Mutational analysis of a minibinder against Hcp

The target was Hcp from Comamonadaceae, the protein that forms the tube of the type VI secretion system. Its binding site comprised a leucine-rich helix, the adjoining strands and nearby loops, with charged residues bordering a hydrophobic surface.

Target sequence: MSWTYDGKLDPDEALRLLDYLSGESGNDFSMMIESKGTPIEGESVRTYEDGKQRMDIGGYSYKSDVVIPPGSSKGKLRNYSFIVIRDCDAATASIASLMKSQDADLKVTVSVFKAGGDSSKDLQSHLEFVLEGARVNCHAIVTGGTPKRPCDIIFFDYTKLEIRSAPQQKTGARGAVRTCTFTGN

Starting binder, 66 residues: GSSSSSGLSAAEKRERKREVVAEMLEIYDDMAEDVIEEEGLNEEQARSTRNRFLVDFFIEWIKIFG

Folding the sequences together gives this model.
Amino acid sequence: MSWTYDGKLDPDEALRLLDYLSGESGNDFSMMIESKGTPIEGESVRTYEDGKQRMDIGGYSYKSDVVIPPGSSKGKLRNYSFIVIRDCDAATASIASLMKSQDADLKVTVSVFKAGGDSSKDLQSHLEFVLEGARVNCHAIVTGGTPKRPCDIIFFDYTKLEIRSAPQQKTGARGAVRTCTFTGN
Amino acid sequence: GSSSSSGLSAAEKRERKREVVAEMLEIYDDMAEDVIEEEGLNEEQARSTRNRFLVDFFIEWIKIFG
Repeated sequence: MSWTYDGKLDPDEALRLLDYLSGESGNDFSMMIESKGTPIEGESVRTYEDGKQRMDIGGYSYKSDVVIPPGSSKGKLRNYSFIVIRDCDAATASIASLMKSQDADLKVTVSVFKAGGDSSKDLQSHLEFVLEGARVNCHAIVTGGTPKRPCDIIFFDYTKLEIRSAPQQKTGARGAVRTCTFTGN
Repeated sequence: GSSSSSGLSAAEKRERKREVVAEMLEIYDDMAEDVIEEEGLNEEQARSTRNRFLVDFFIEWIKIFG
């Protein structure tokens, strides 16, 4: 009879997402959104290994869990919307258009870079989230933060998620990539 | 410095923000659950509804504290 609260955002996670708005520094994050194989043009000044255009983001949130139904020894994986918060820029209208057109086959790549690492060209990320069969579920523009500026809040739904992680070797090169793939139902 | 009226450290101010965030999240979560139950929404619709109310939480928080 109990209804689960499993979609609930943890208060500490919410605060961390909102810390970006207060001008706090953290790891550099980027996002690429591909529609039909073509990346949305972004304003990131980084040079990426694949040469594709990306946009900067201020924060992200990812969550998955396992629910074990009553009377079952087998759990069911649940994937939650992927949340992105960023400053509005040239990509904002493109993101809004993706939601308006209800494009449900986006590929979204969020890349996490170490703070104080390579800030120059040819940066390699050591943590990536790749969303496939994705769509923009919610998009809001809100003015806030320090300094006060317009920010995008974006919720992505997806049917497939891949997590890629790798160590940084002493040479600065990325070590072996480990991959986990989730296929949602 | 002559700022003695606050009385709260940075850590104490952050903990109070956390308490407000938790209370607000619970309110918005309860509103979403009320809509889900009232309209008899399926799992996908319920998830979309929860996301909508969570966005409303971010908007309200930013308006109050941004």

All structures and binding outcomes were computed, and none was measured. Each mutant was compared with the template, the best design up to that point. Initially, Arg14 and Arg18 in the binder's first helix formed salt bridges with target Asp19 and Asp12, respectively. In its second helix, Phe58 lay against target Leu9, Leu17, Leu18, Ile85 and Ile153.

Proline in place of Ala10, phenylalanine in place of Trp61 and glutamine in place of Ile62 together made a predicted affinity-neutral change. Binder position 10 had no stable contact either way, and Phe61 preserved the packing against target Leu18. The more polar Gln62 retained target Leu21 but lost Leu18, Val142 and Gly144, apparently at little net cost. The template was kept.

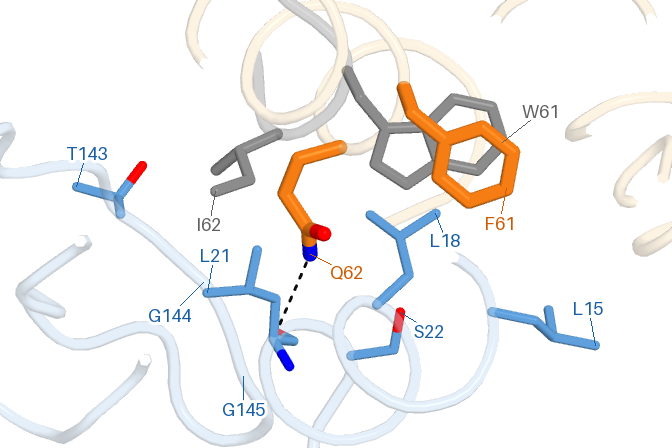
Glutamine in place of Ile62 and phenylalanine in place of Trp61, with old side chains gray, new ones orange, and target residues including Leu18 and Leu21 blue. Throughout, dashed lines are the polar contacts of just the one model drawn; the discussion ignores those that don't recur across predictions.

The binder with serine in place of Gly66 was modelled to grip the target about as tightly as the template. This terminal residue had grazed target Gly144 and Gly145, and serine also brushed Thr143 and Lys148. Such glancing contacts probably contributed little, and the mutation was not retained.

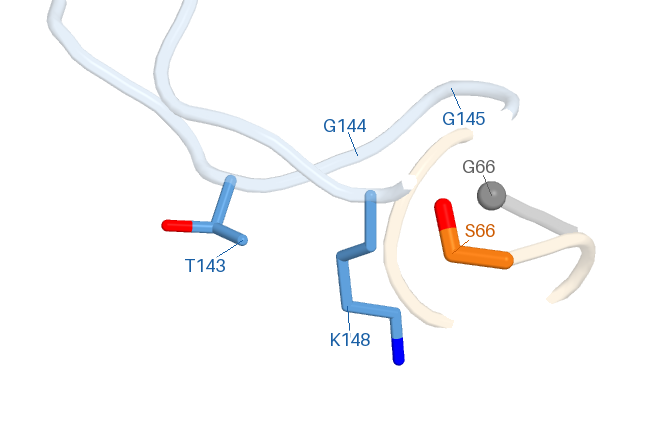
Serine in place of Gly66, with target Thr143, Gly144, Gly145 and Lys148.

Predicted binding strength with valine in place of Ile59 was level with that of the template, which stayed unchanged. Both branched side chains reached target Val142 from the second helix, suggesting that isoleucine's extra carbon was dispensable.

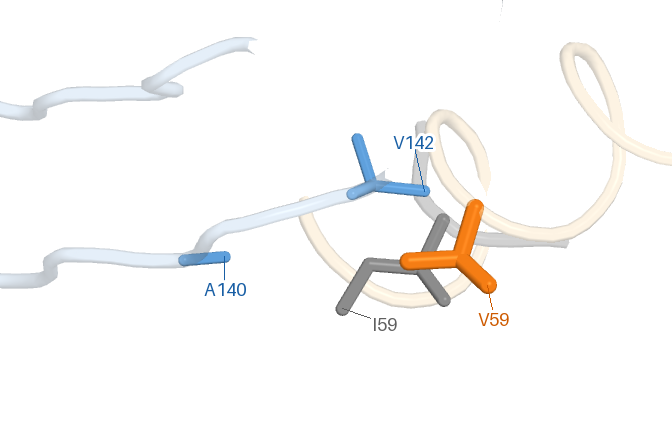
Valine in place of Ile59, with target Ala140 and Val142.

Given asparagine in place of Leu25, aspartate in place of Glu33 and tyrosine in place of Val55, the mutant was expected to fall short of the template in binding. Leu25 had rested on target Leu9 and Pro11, and Val55 on target Phe155, while Glu33 had no steady partner. The mutant could not be placed reliably and was dropped. Polarity at position 25 or bulk at 55 might have disturbed hydrophobic packing, but the effects were not separated.

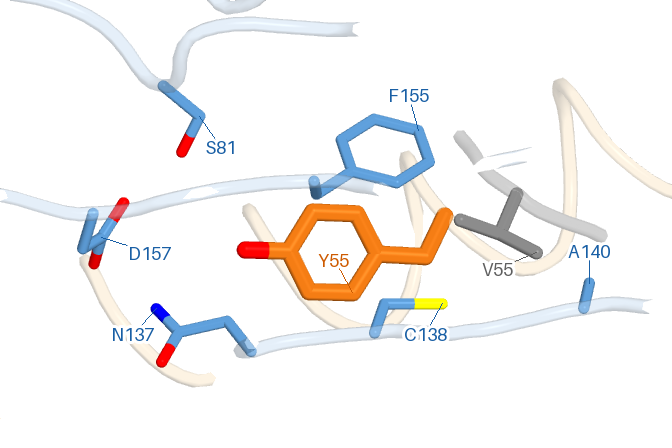
Tyrosine in place of Val55, with target Asn137, Ala140 and Phe155.

All told, the mutant with methionine in place of Leu25 was predicted to bind no differently. This flexible, nonpolar side chain on the first helix kept target Leu9 and Pro11 and reached Ala14, which binder Phe57 ceased to touch. The gain and loss may have balanced, and the template stood.

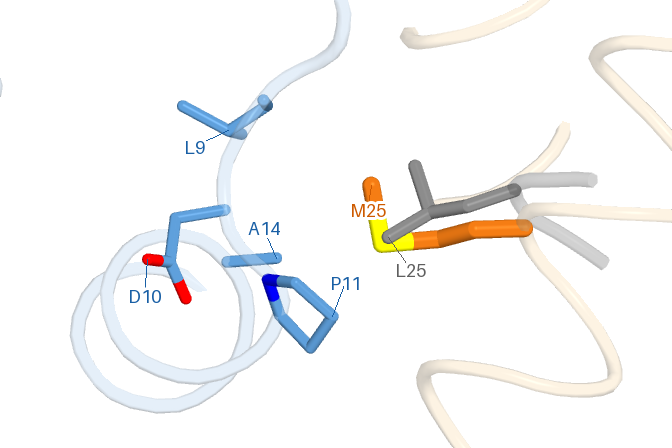
Methionine in place of Leu25, with target Leu9, Pro11 and Ala14.

For phenylalanine in place of Leu25, tyrosine in place of Ser48 and leucine in place of Arg50, the computed binding verdict was unfavorable. Ser48 and Arg50 had only skimmed target Asn137 and Gly7, respectively, whereas Leu25 had packed against target Leu9 and Pro11. A rigid ring might have fitted poorly there, but no dependable model of the complex emerged to identify the cause. The mutations were discarded.

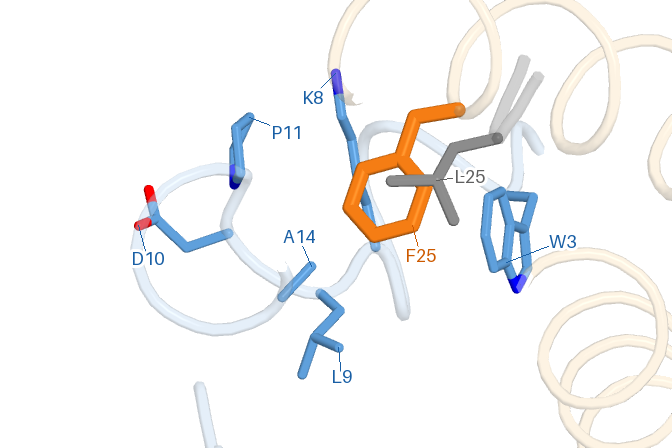
Phenylalanine in place of Leu25, with target Leu9, Pro11 and Ala14.

Lysine in place of Arg47, isoleucine in place of Leu54 and glutamine in place of Ile62, all in the second helix, were predicted to enhance affinity greatly. Lys47 exchanged a salt bridge with target Asp157 for packing against it and hydrogen bonds to target Ser2 and Thr4. Ile54 kept target Leu9 and Phe155 and added Lys8. Gln62 gave up some packing but hydrogen-bonded to the backbone of target Thr143, and binder Glu44 gained a salt bridge with target Arg135. New polar contacts at both ends of the helix plausibly helped, although no single mutation could be credited. This mutant became the template.

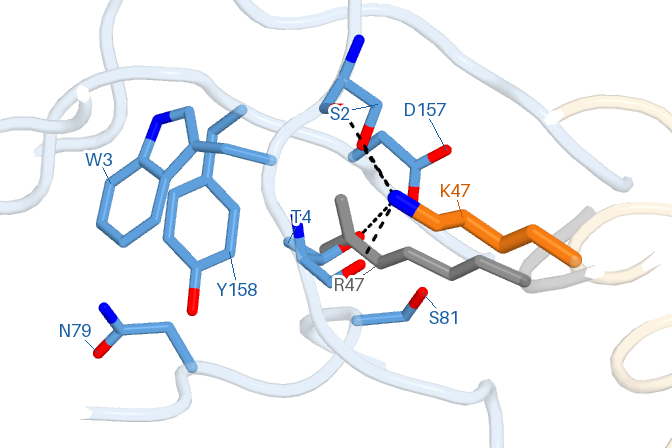
Lysine in place of Arg47, with target Ser2, Thr4, Asn79 and Asp157.

The binder with lysine in place of Arg14, leucine in place of Phe57 and arginine in place of Phe58 was modelled to grip far less tightly. Its position on the target was uncertain, and it was set aside. In the template, Arg14 had paired with target Asp19, Phe57 had touched target Leu18, and Phe58 had nestled among target Leu9, Leu17, Leu18, Leu21 and Ile153. Burying a charge in that hydrophobic patch was a likely penalty, though the other mutations could have contributed.

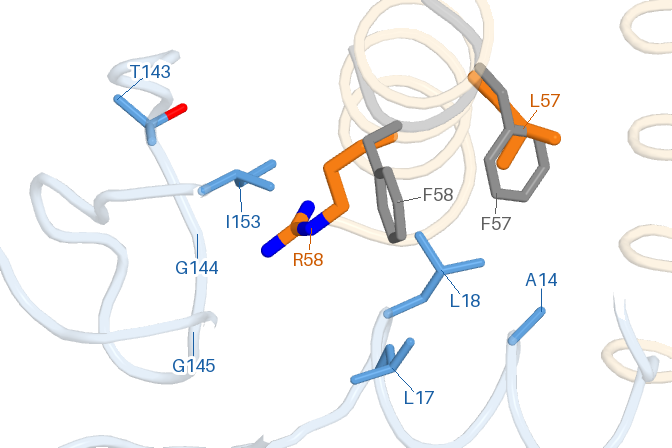
Arginine in place of Phe58 and leucine in place of Phe57, with target Leu17, Leu18 and Ile153.

Predicted binding strength with tyrosine in place of Arg50 was higher than for the template. This second-helix position lost a hydrogen bond to the backbone of target Asp6, but its packing extended from target Asp6 and Gly7 to Lys8, which also formed a salt bridge with binder Glu33. A flat, uncharged ring probably suited this loop better than a positive charge near the target's lysine. The mutation was carried forward.

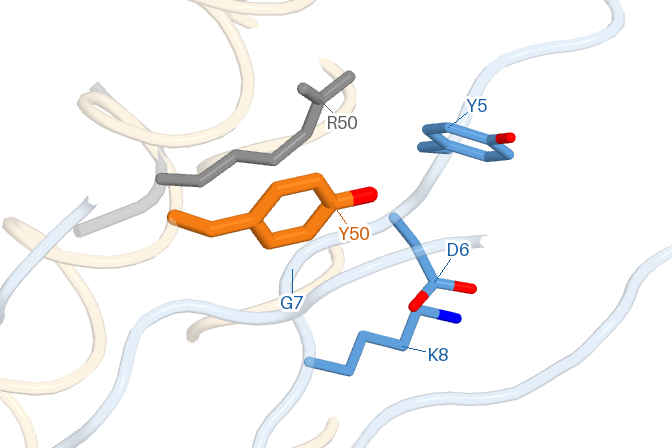
Tyrosine in place of Arg50, with target Tyr5, Asp6, Gly7 and Lys8.

Given lysine in place of Arg14 alone, the mutant was expected to bind less well than the template. Lys14 still touched target Leu15 but lost the salt bridge to Asp19, which binder Lys17 took up. Arginine's longer reach and broader charged group seemed to matter beyond charge alone, and Arg14 stayed.

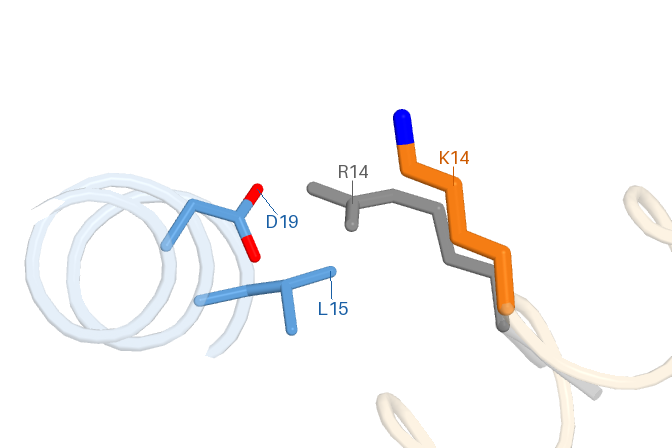
Lysine in place of Arg14, with target Leu15 and Asp19.

Overall, the mutant with alanine in place of Val55 was computed to bind more strongly, and it became the template. Alanine, midway along the second helix, kept the contact with target Phe155 and gave up Ala140. The contacts did not explain the gain, although a smaller side chain might have let the helix settle more easily against the strands.

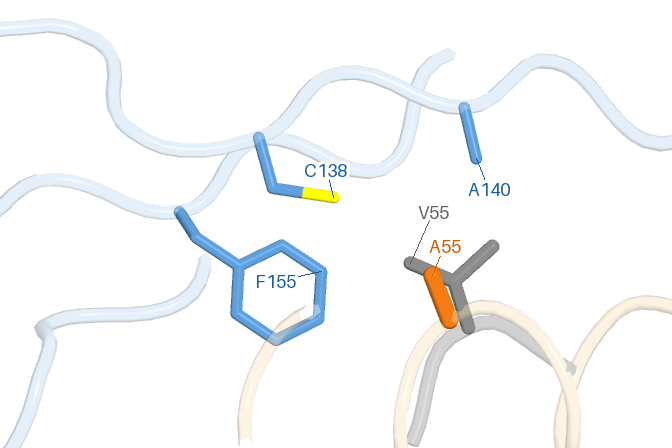
Alanine in place of Val55, with target Cys138, Ala140 and Phe155.

For methionine in place of Arg18, methionine in place of Ile36 and glutamate in place of Ser48, the predicted effect on binding was neutral. Met18 lost the salt bridge to target Asp12 while adding packing against Pro11. Position 36, previously without a stable partner, reached target Trp3 and Tyr5, and Glu48 firmed up a marginal contact with target Asn137. Binder Tyr50 and Ile54 each lost some packing, so gains and losses may have cancelled. None of these mutations was adopted.

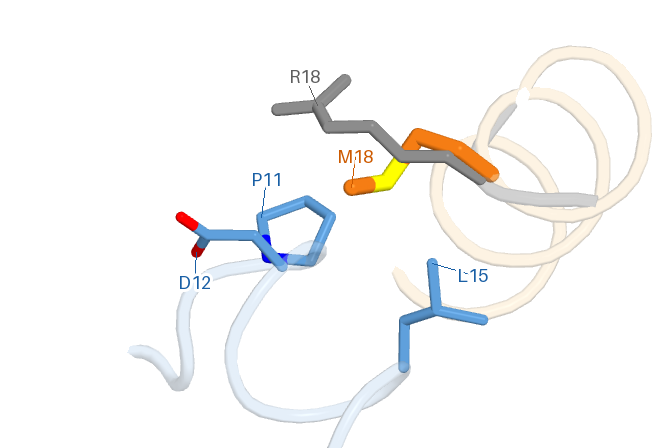
Methionine in place of Arg18, with target Pro11, Asp12 and Leu15.

Tyrosine in place of Ala55 was predicted to reduce affinity sharply. The ring met target Ala140 instead of Phe155, and binder Gln62 lost its contact with target Val142. Together with the advantage of alanine over valine, this suggested little room between helix and strands. Ala55 was retained.

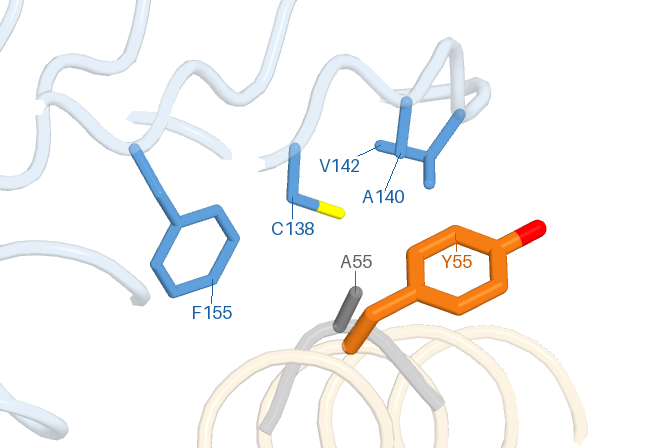
Tyrosine in place of Ala55, with target Ala140, Val142 and Phe155.

The binder with tryptophan in place of Tyr50 was expected to hold the target about as tightly as the template. Tryptophan still covered target Asp6, Gly7 and Lys8, and replaced packing against Tyr5 with a hydrogen bond to its backbone. Binder Lys47 lost its bond to the backbone of target Asn79. Either ring appeared adequate for this loop, and Tyr50 remained.

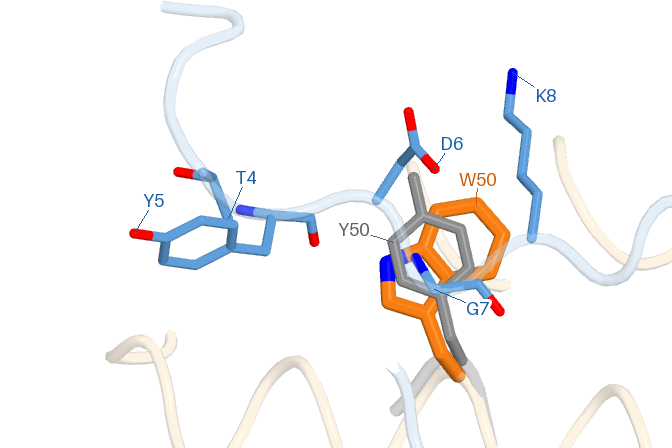
Tryptophan in place of Tyr50, with target Tyr5, Asp6, Gly7 and Lys8.

Computed binding strength with methionine in place of Gln62 roughly matched that of the template, which was kept. Methionine preserved packing against target Leu21 and Val142 without the hydrogen bond to the Thr143 backbone, implying that this bond was not essential.

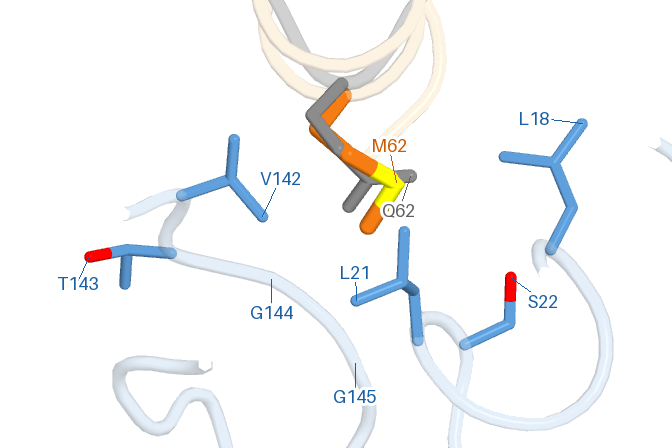
Methionine in place of Gln62, with target Leu21, Val142 and Thr143.

The best design carried Lys47, Tyr50, Ile54, Ala55 and Gln62, and was predicted to bind far better than the starting binder, with a confidently modelled interface.

Final binder sequence: GSSSSSGLSAAEKRERKREVVAEMLEIYDDMAEDVIEEEGLNEEQAKSTYNRFIADFFIEWQKIFG

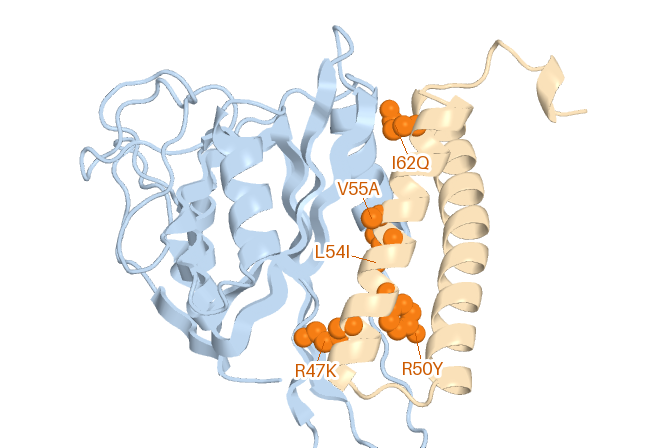
The final complex, with the target pale blue, the binder pale orange, and side chains differing from the start as orange spheres.

The predictions favored a hydrophobic center, with binder Phe58 among the target's leucines and Ile153, Ile54 against target Leu9 and Phe155, and a small residue at binder position 55. Around it, they favored an aromatic ring at position 50 along the target's Tyr5 to Lys8 loop, and arginine at position 14 opposite target Asp19. Leucine and methionine served equally at binder position 25, as did glutamine and methionine at 62, while Lys47 and Ile54 were supported only as part of a combined change. The predictions argued against bulk at position 55 and lysine at 14 and, less certainly because other mutations accompanied them, against a charge at 58 or a polar or aromatic side chain at 25.